Student: The target is an Smr domain-containing protein from a marine sediment metagenome.

Target sequence: MVKVDLHGLTLADAVSEVDREINHNFIQEIEDRRIEFVTGWGNVLQPGVREYLSEHPLVKEIRADGASLRILLEDL

Starting nanobody: QVQLQESGGGLVQAGGSLRLSCAGSGRTDEINVVAWFRQAPGKEREFVSSIDFSDGKKVYRDSVKGRFTIARDNAANAVYLQMNSLKPEDTAVYYCAALSIRELKSYWGQGTQVTVSS

Here is the predicted structure of the unmutated complex.
Amino acid sequence: MVKVDLHGLTLADAVSEVDREINHNFIQEIEDRRIEFVTGWGNVLQPGVREYLSEHPLVKEIRADGASLRILLEDL
Amino acid sequence: QVQLQESGGGLVQAGGSLRLSCAGSGRTDEINVVAWFRQAPGKEREFVSSIDFSDGKKVYRDSVKGRFTIARDNAANAVYLQMNSLKPEDTAVYYCAALSIRELKSYWGQGTQVTVSS
């Protein structure tokens, strides 16, 4: 499972990185449909990234796990 | 703020072709990605194809590769799905969806029926 570290980023930069990683997964047709985004324990980054992911049409499931968000993407 | 309208669905014989259109209105200048989904009766909605507006990269579900083509017409404010070599298993309601990263929001059309008879 690909793990992407977002801690320390602004929300805008974190959303851009999330978008880039989701697009990379689809374009490269990666078999593992799961991605972990490490957000840290702050009160801005994880809620904001979760909100973005909840609106993303290519994201099937989101699970918060401590300082991370784990997602399942649409099948190819 | 953004309204999407699909069109171009219909009844077609297996082996035939259809072109679906996803026409956008409203504040479409902030849309980053458009994707097509489909849902057959009793099945989960599934991804079909997407196009990224920043770099033009296109992605296809494996079962439609080589048969379907997604394209953007910026002048018409529309995205098309050209569907060739249609099979009965392509029968579904087709939806377009648009993602705005800036707004953290997605928009969905009402769907257009595609029916492929053998």

Tutor: All structures and binding effects here are computational predictions, with no experimental measurement behind them.

Student: Numbering sequentially along each chain, the binder's Ser106 in CDR3 hydrogen-bonds to both the backbone and side chain of the target's Glu55. Say whether S106N raises predicted binding.

Tutor: It doesn't; it lowers it sharply, leaving no reliable model of the complex. Asparagine can form hydrogen bonds too, but its longer side chain probably cannot reproduce serine's geometry.

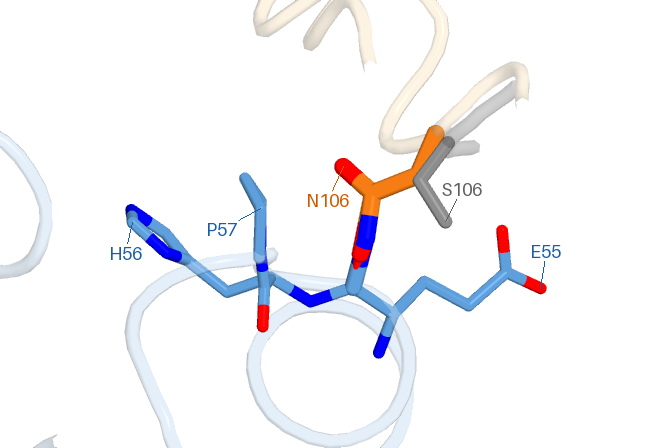
S106N beside the target's Glu55, His56 and Pro57, with the old side chain gray, the new one orange and target residues blue. The close-ups each come from a single predicted structure, whose polar contacts are dashed; the discussion ignores those that don't recur across predictions.

Student: The binder's Ile101 in CDR3 rests against the target's Asp19 and Tyr52. Is predicted binding preserved, improved, or reduced following I101V?

Tutor: Improved, so this becomes the running best. Valine touches the same residues with one carbon fewer. It may fit a little more comfortably, though the contacts alone don't explain the gain.

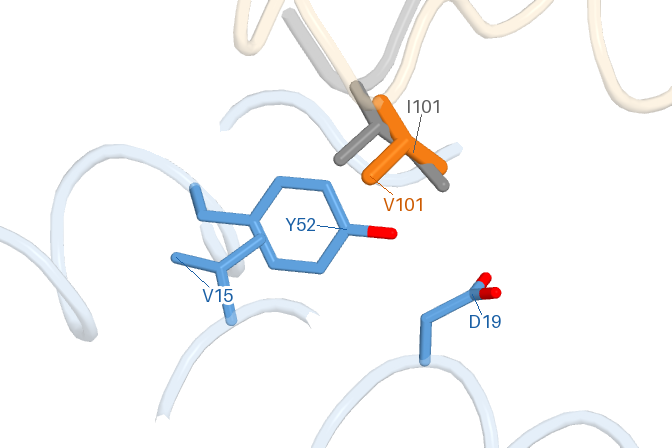
I101V with the target's Val15, Asp19 and Tyr52.

Student: Does V101M, replacing that valine against the target's Asp19 and Tyr52, make the binder stickier in the model?

Tutor: No, far less sticky, and the binder can't be placed with confidence. Methionine is still hydrophobic, but long and flexible, which suggests that shape matters here.

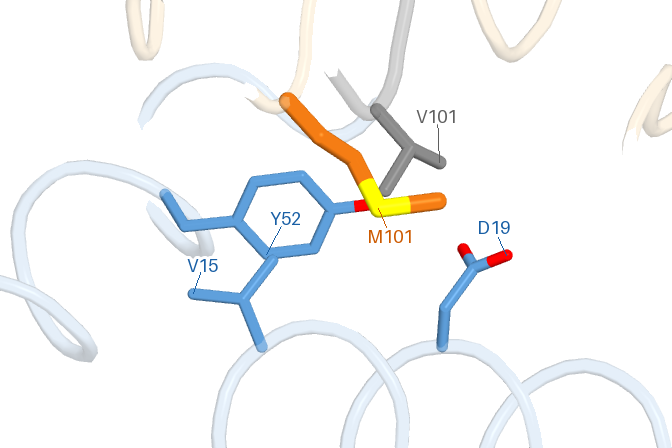
V101M with the target's Val15, Asp19 and Tyr52.

Student: The binder's Leu99, also in CDR3, lies against the target's His56 and Pro57. Is the L99A version a better binder than the running best?

Tutor: No, it's predicted to be much poorer, with no dependable bound structure. Alanine's lone methyl probably leaves a gap where leucine covers those rings.

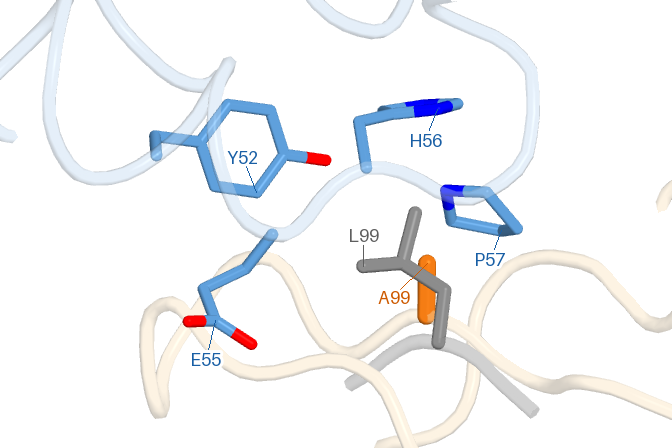
L99A with the target's Tyr52, Glu55, His56 and Pro57.

Student: Say whether S106I, at the binder serine that hydrogen-bonds to the target's Glu55, raises predicted binding.

Tutor: It doesn't; it lowers it greatly, and the placement becomes uncertain. Isoleucine has no hydroxyl to offer the glutamate, and its bulk may disturb the backbone's approach as well.

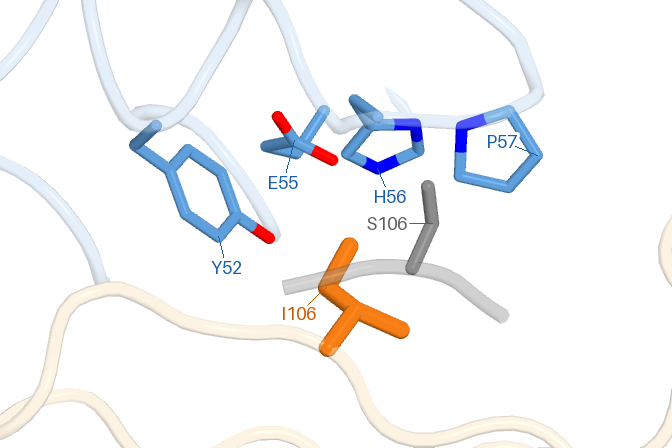
S106I with the target's Tyr52, Glu55, His56 and Pro57.

Student: The binder's Arg102 in CDR3 has no lasting contact with the target. Is predicted binding preserved, improved, or reduced following R102L?

Tutor: Reduced. Leucine doesn't engage the target either, so contacts offer no explanation. Losing a positive charge could matter against this acidic target, or the loop's shape could shift, but both are conjecture.

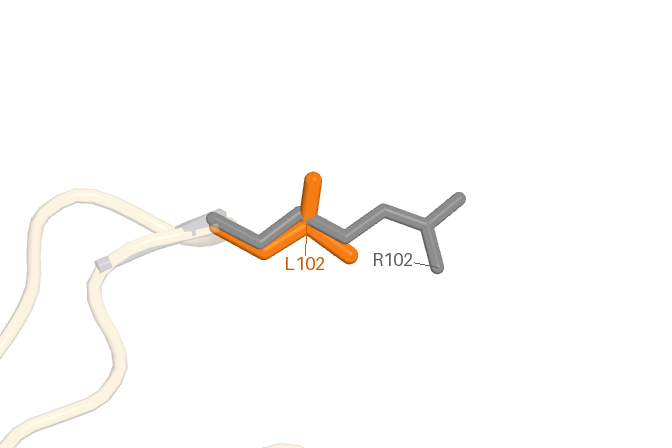
R102L, with no target residue near enough to be drawn.

Student: With Val101 now in the binder, Ser106 still hydrogen-bonds to the target's Glu55. Does S106N make this version stickier?

Tutor: No, it's computed to be far less sticky, again without a trustworthy complex. Shortening residue 101 apparently does nothing to accommodate an amide at 106.

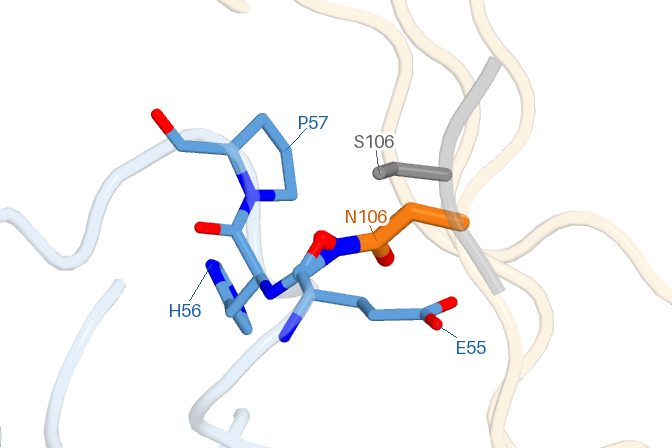
S106N in the Val101 binder, with the target's Glu55, His56 and Pro57.

Student: Is the S106V version, which puts a small hydrophobic residue in place of that partner of the target's Glu55, a better binder than the running best?

Tutor: No, it's a much poorer one in the prediction, and no convincing binding mode emerges. Being smaller than isoleucine doesn't help, presumably because valine also lacks the hydroxyl.

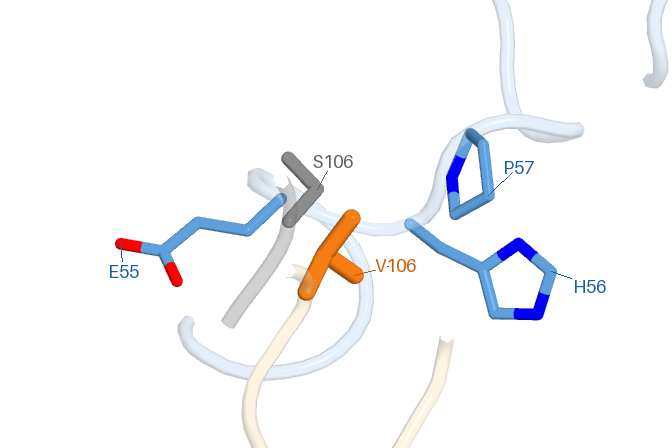
S106V with the target's Glu55, His56 and Pro57.

Student: Say whether L99Y, at the binder leucine touching the target's His56 and Pro57, raises predicted binding.

Tutor: It doesn't; it lowers it. Tyrosine keeps those contacts and reaches the target's Tyr52, but the binder's Ser106 loses its hydrogen bond to the Glu55 side chain. The large ring may nudge the loop out of position, costing more than the added packing returns.

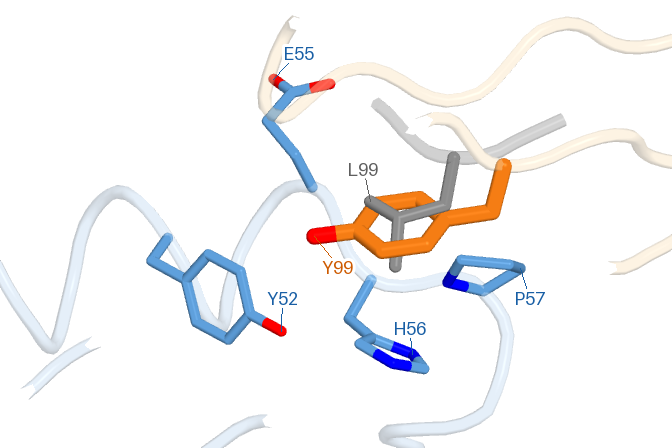
L99Y with the target's Tyr52, Glu55, His56 and Pro57.

Student: Is predicted binding preserved, improved, or reduced following S106L, again at the binder serine paired with the target's Glu55?

Tutor: Greatly reduced, with no well-defined complex. Leucine branches farther from the backbone than valine or isoleucine, yet it fares badly too. The likely common problem is a larger side chain without serine's hydroxyl.

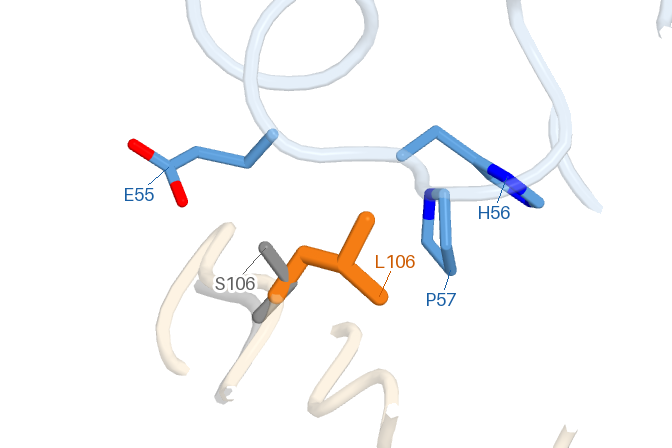
S106L laid onto the earlier design's pose, with the target's Glu55, His56 and Pro57.

Student: The binder's Val101 contacts the target's Asp19 and Tyr52. Does V101Q make the binder stickier?

Tutor: No, less sticky in the model. Glutamine instead leans on the target's Val15 and hydrogen-bonds to its Ser16. An exposed hydrogen bond competes with water, so it probably doesn't repay the lost packing against Tyr52.

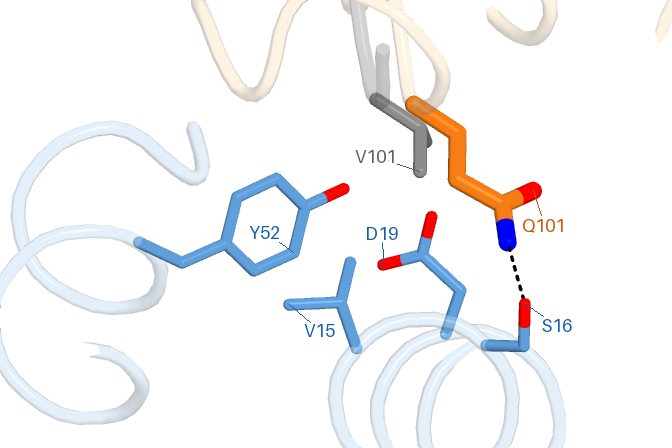
V101Q with the target's Val15, Ser16, Asp19 and Tyr52.

Student: In CDR2, the binder's Val59 sits against the target's Phe26. Is the V59I version a better binder than the running best?

Tutor: No, it's predicted to be far poorer, and its position on the target is unresolved. Only one carbon is added, so the fit against Phe26 may already be tight, though no reliable structure confirms a clash.

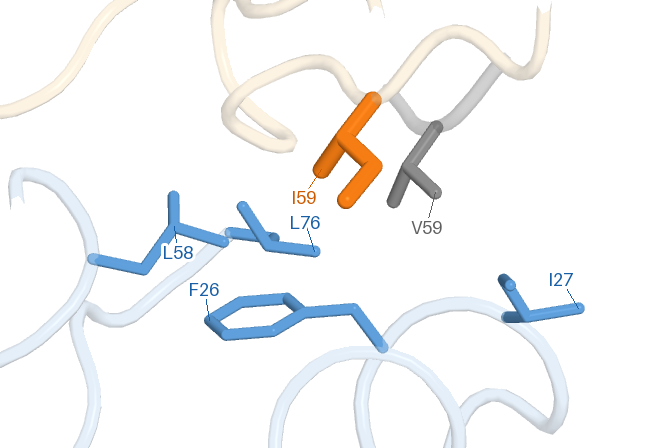
V59I with the target's Phe26, Ile27, Leu58 and Leu76.

Student: The binder's Val33 in CDR1 makes no consistent contact with the target. Say whether V33L raises predicted binding.

Tutor: It does, by a large margin, and this candidate becomes the running best. Leucine just grazes the target's Asn23 and Leu58, while the binder's Ser106 gains packing against the target's Pro57. The longer side chain may fill spare room and help the interface settle, but such light contacts only partly explain so large a gain.

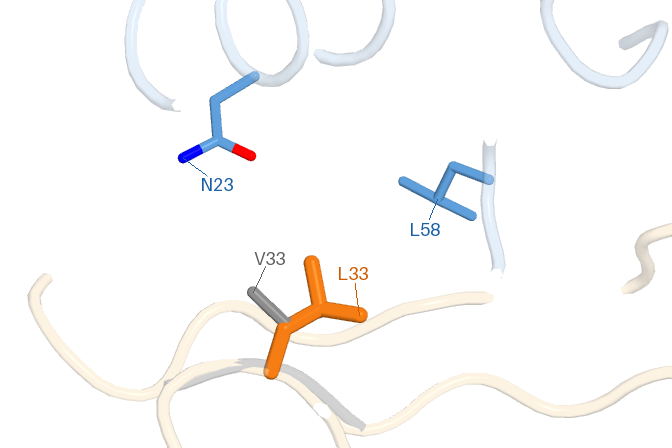
V33L with the target's Asn23 and Leu58.

Student: With Leu33 carried forward, the binder's Ser106 touches the target's Pro57 as well as hydrogen-bonding to Glu55. Is predicted binding preserved, improved, or reduced following S106N?

Tutor: Strongly reduced, although this time there is a structure to read. Asparagine lies against Glu55 and Pro57, and its backbone keeps the hydrogen bond to Glu55, but the bonds made by serine's side chain are gone. That supports the idea that the hydroxyl's exact placement matters.

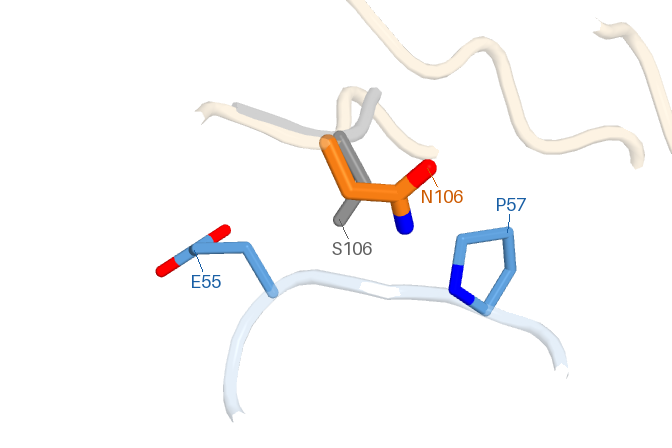
S106N in the Leu33 binder, with the target's Glu55 and Pro57.

Student: The binder's Ala97, at the base of CDR3, touches the target's Pro57. Does A97M make the binder stickier?

Tutor: No, the prediction is far less sticky, with no credible docked arrangement. The binder's Phe37, Leu99 and Trp108 also gather around that proline, so there is probably little room for methionine.

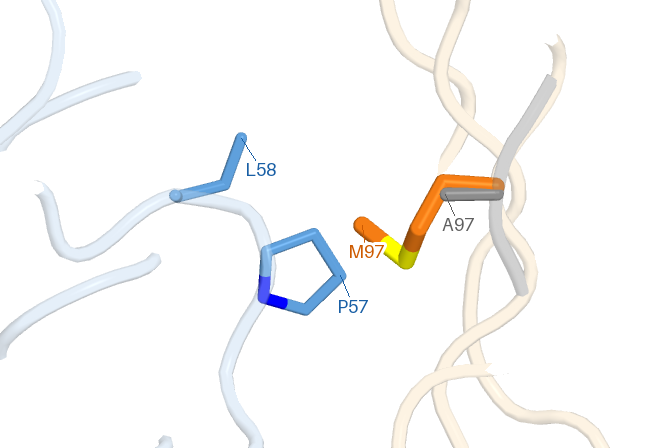
A97M laid onto the earlier design's pose, with the target's Pro57 and Leu58.

Student: In the running best, the binder's Val101 rests on only Tyr52 of the target. Is the V101T version a better binder?

Tutor: No, they're predicted to be on par, so valine stays. Threonine keeps the Tyr52 contact, probably because it has nearly valine's shape. Elsewhere, the binder's Leu33 settles against the target's Leu58, and the binder's Glu44 forms a salt bridge with the target's Lys60, without a net benefit.

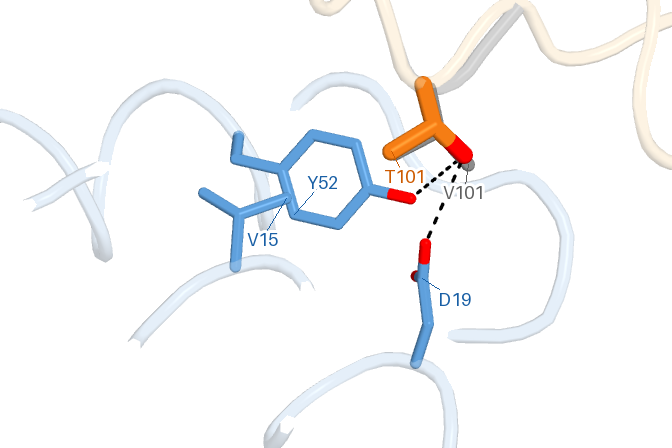
V101T with the target's Val15, Asp19 and Tyr52.

Student: Say whether V101I, restoring the binder's original residue against the target's Tyr52, raises predicted binding.

Tutor: It doesn't; binding is flat, and valine is kept. Isoleucine touches the target's Asp19 as well as Tyr52. Valine's earlier advantage isn't evident with Leu33 present, so it may depend on the rest of the binder. Valine, threonine and isoleucine all branch at the beta carbon, which seems to suit this spot.

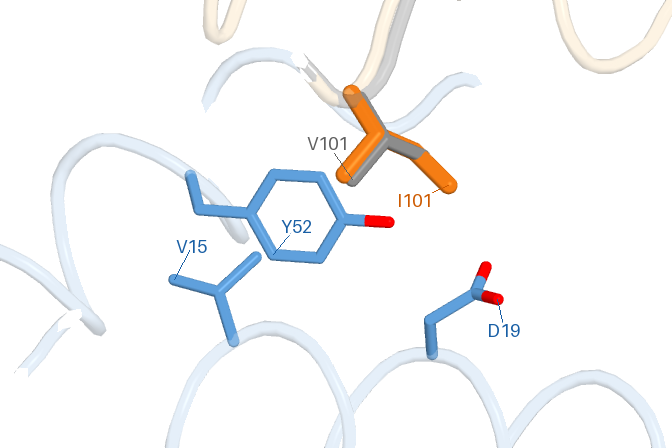
V101I with the target's Val15, Asp19 and Tyr52.

Student: The binder's Leu104 in CDR3 also lies against the target's Tyr52. Is predicted binding preserved, improved, or reduced following L104M?

Tutor: Improved, making this the running best. Methionine keeps Tyr52 and extends to the target's Val15 and Glu51, while the binder's Leu33 now rests more firmly on the target's Leu58. A flexible, unbranched chain can probably follow this helical surface better than leucine does.

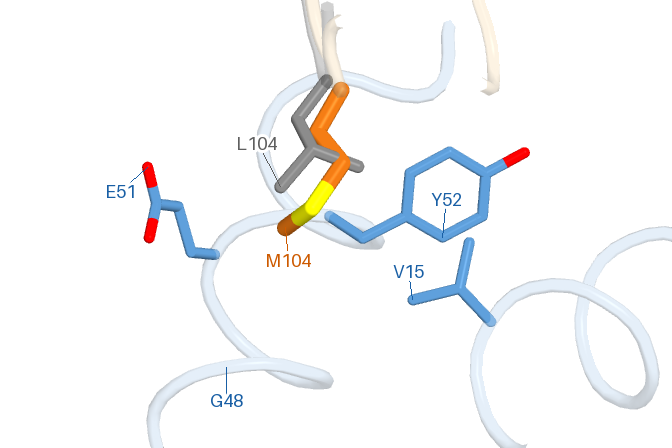
L104M with the target's Val15, Gly48, Glu51 and Tyr52.

Student: Which design is best overall?

Tutor: It's V33L/I101V/L104M, which has a confidently modelled interface and is predicted to bind far better than the starting nanobody.

Final sequence: QVQLQESGGGLVQAGGSLRLSCAGSGRTDEINLVAWFRQAPGKEREFVSSIDFSDGKKVYRDSVKGRFTIARDNAANAVYLQMNSLKPEDTAVYYCAALSVREMKSYWGQGTQVTVSS

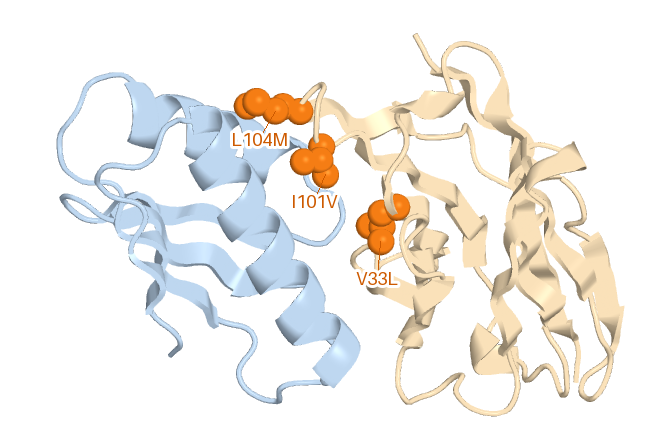
The whole final complex, with the target pale blue, the binder pale orange and the side chains that differ from the start as orange spheres.

Student: What does this target want from a binder?

Tutor: The predictions favor close hydrophobic packing around precisely placed hydrogen bonds. The target's Glu55 is best met by serine at binder position 106, where asparagine, valine, isoleucine and leucine all do much worse. Around the target's His56 and Pro57, they favor a small alanine at 97 and a medium-sized leucine at 99.

Along the target's Tyr52, they favor a compact, beta-branched residue at binder position 101 and methionine's reach at 104. Leucine at 33 suits the space by the target's Leu58, and valine at 59 suits its Phe26.

The binder's framework also carries the modelled interface, though no candidate changes it. Phe37, Phe47 and Trp108 together cover the target's Phe26, Pro57, Leu58, Glu74 and Leu76, and the binder's Lys65 forms a salt bridge with the target's Glu29.

The predictions argue against replacing the binder's Ser106, enlarging 59 or 97, shrinking 99 to alanine or enlarging it to tyrosine, and putting long unbranched chains at 101. They also favor keeping Arg102 over leucine, even though it makes no steady contact with the target.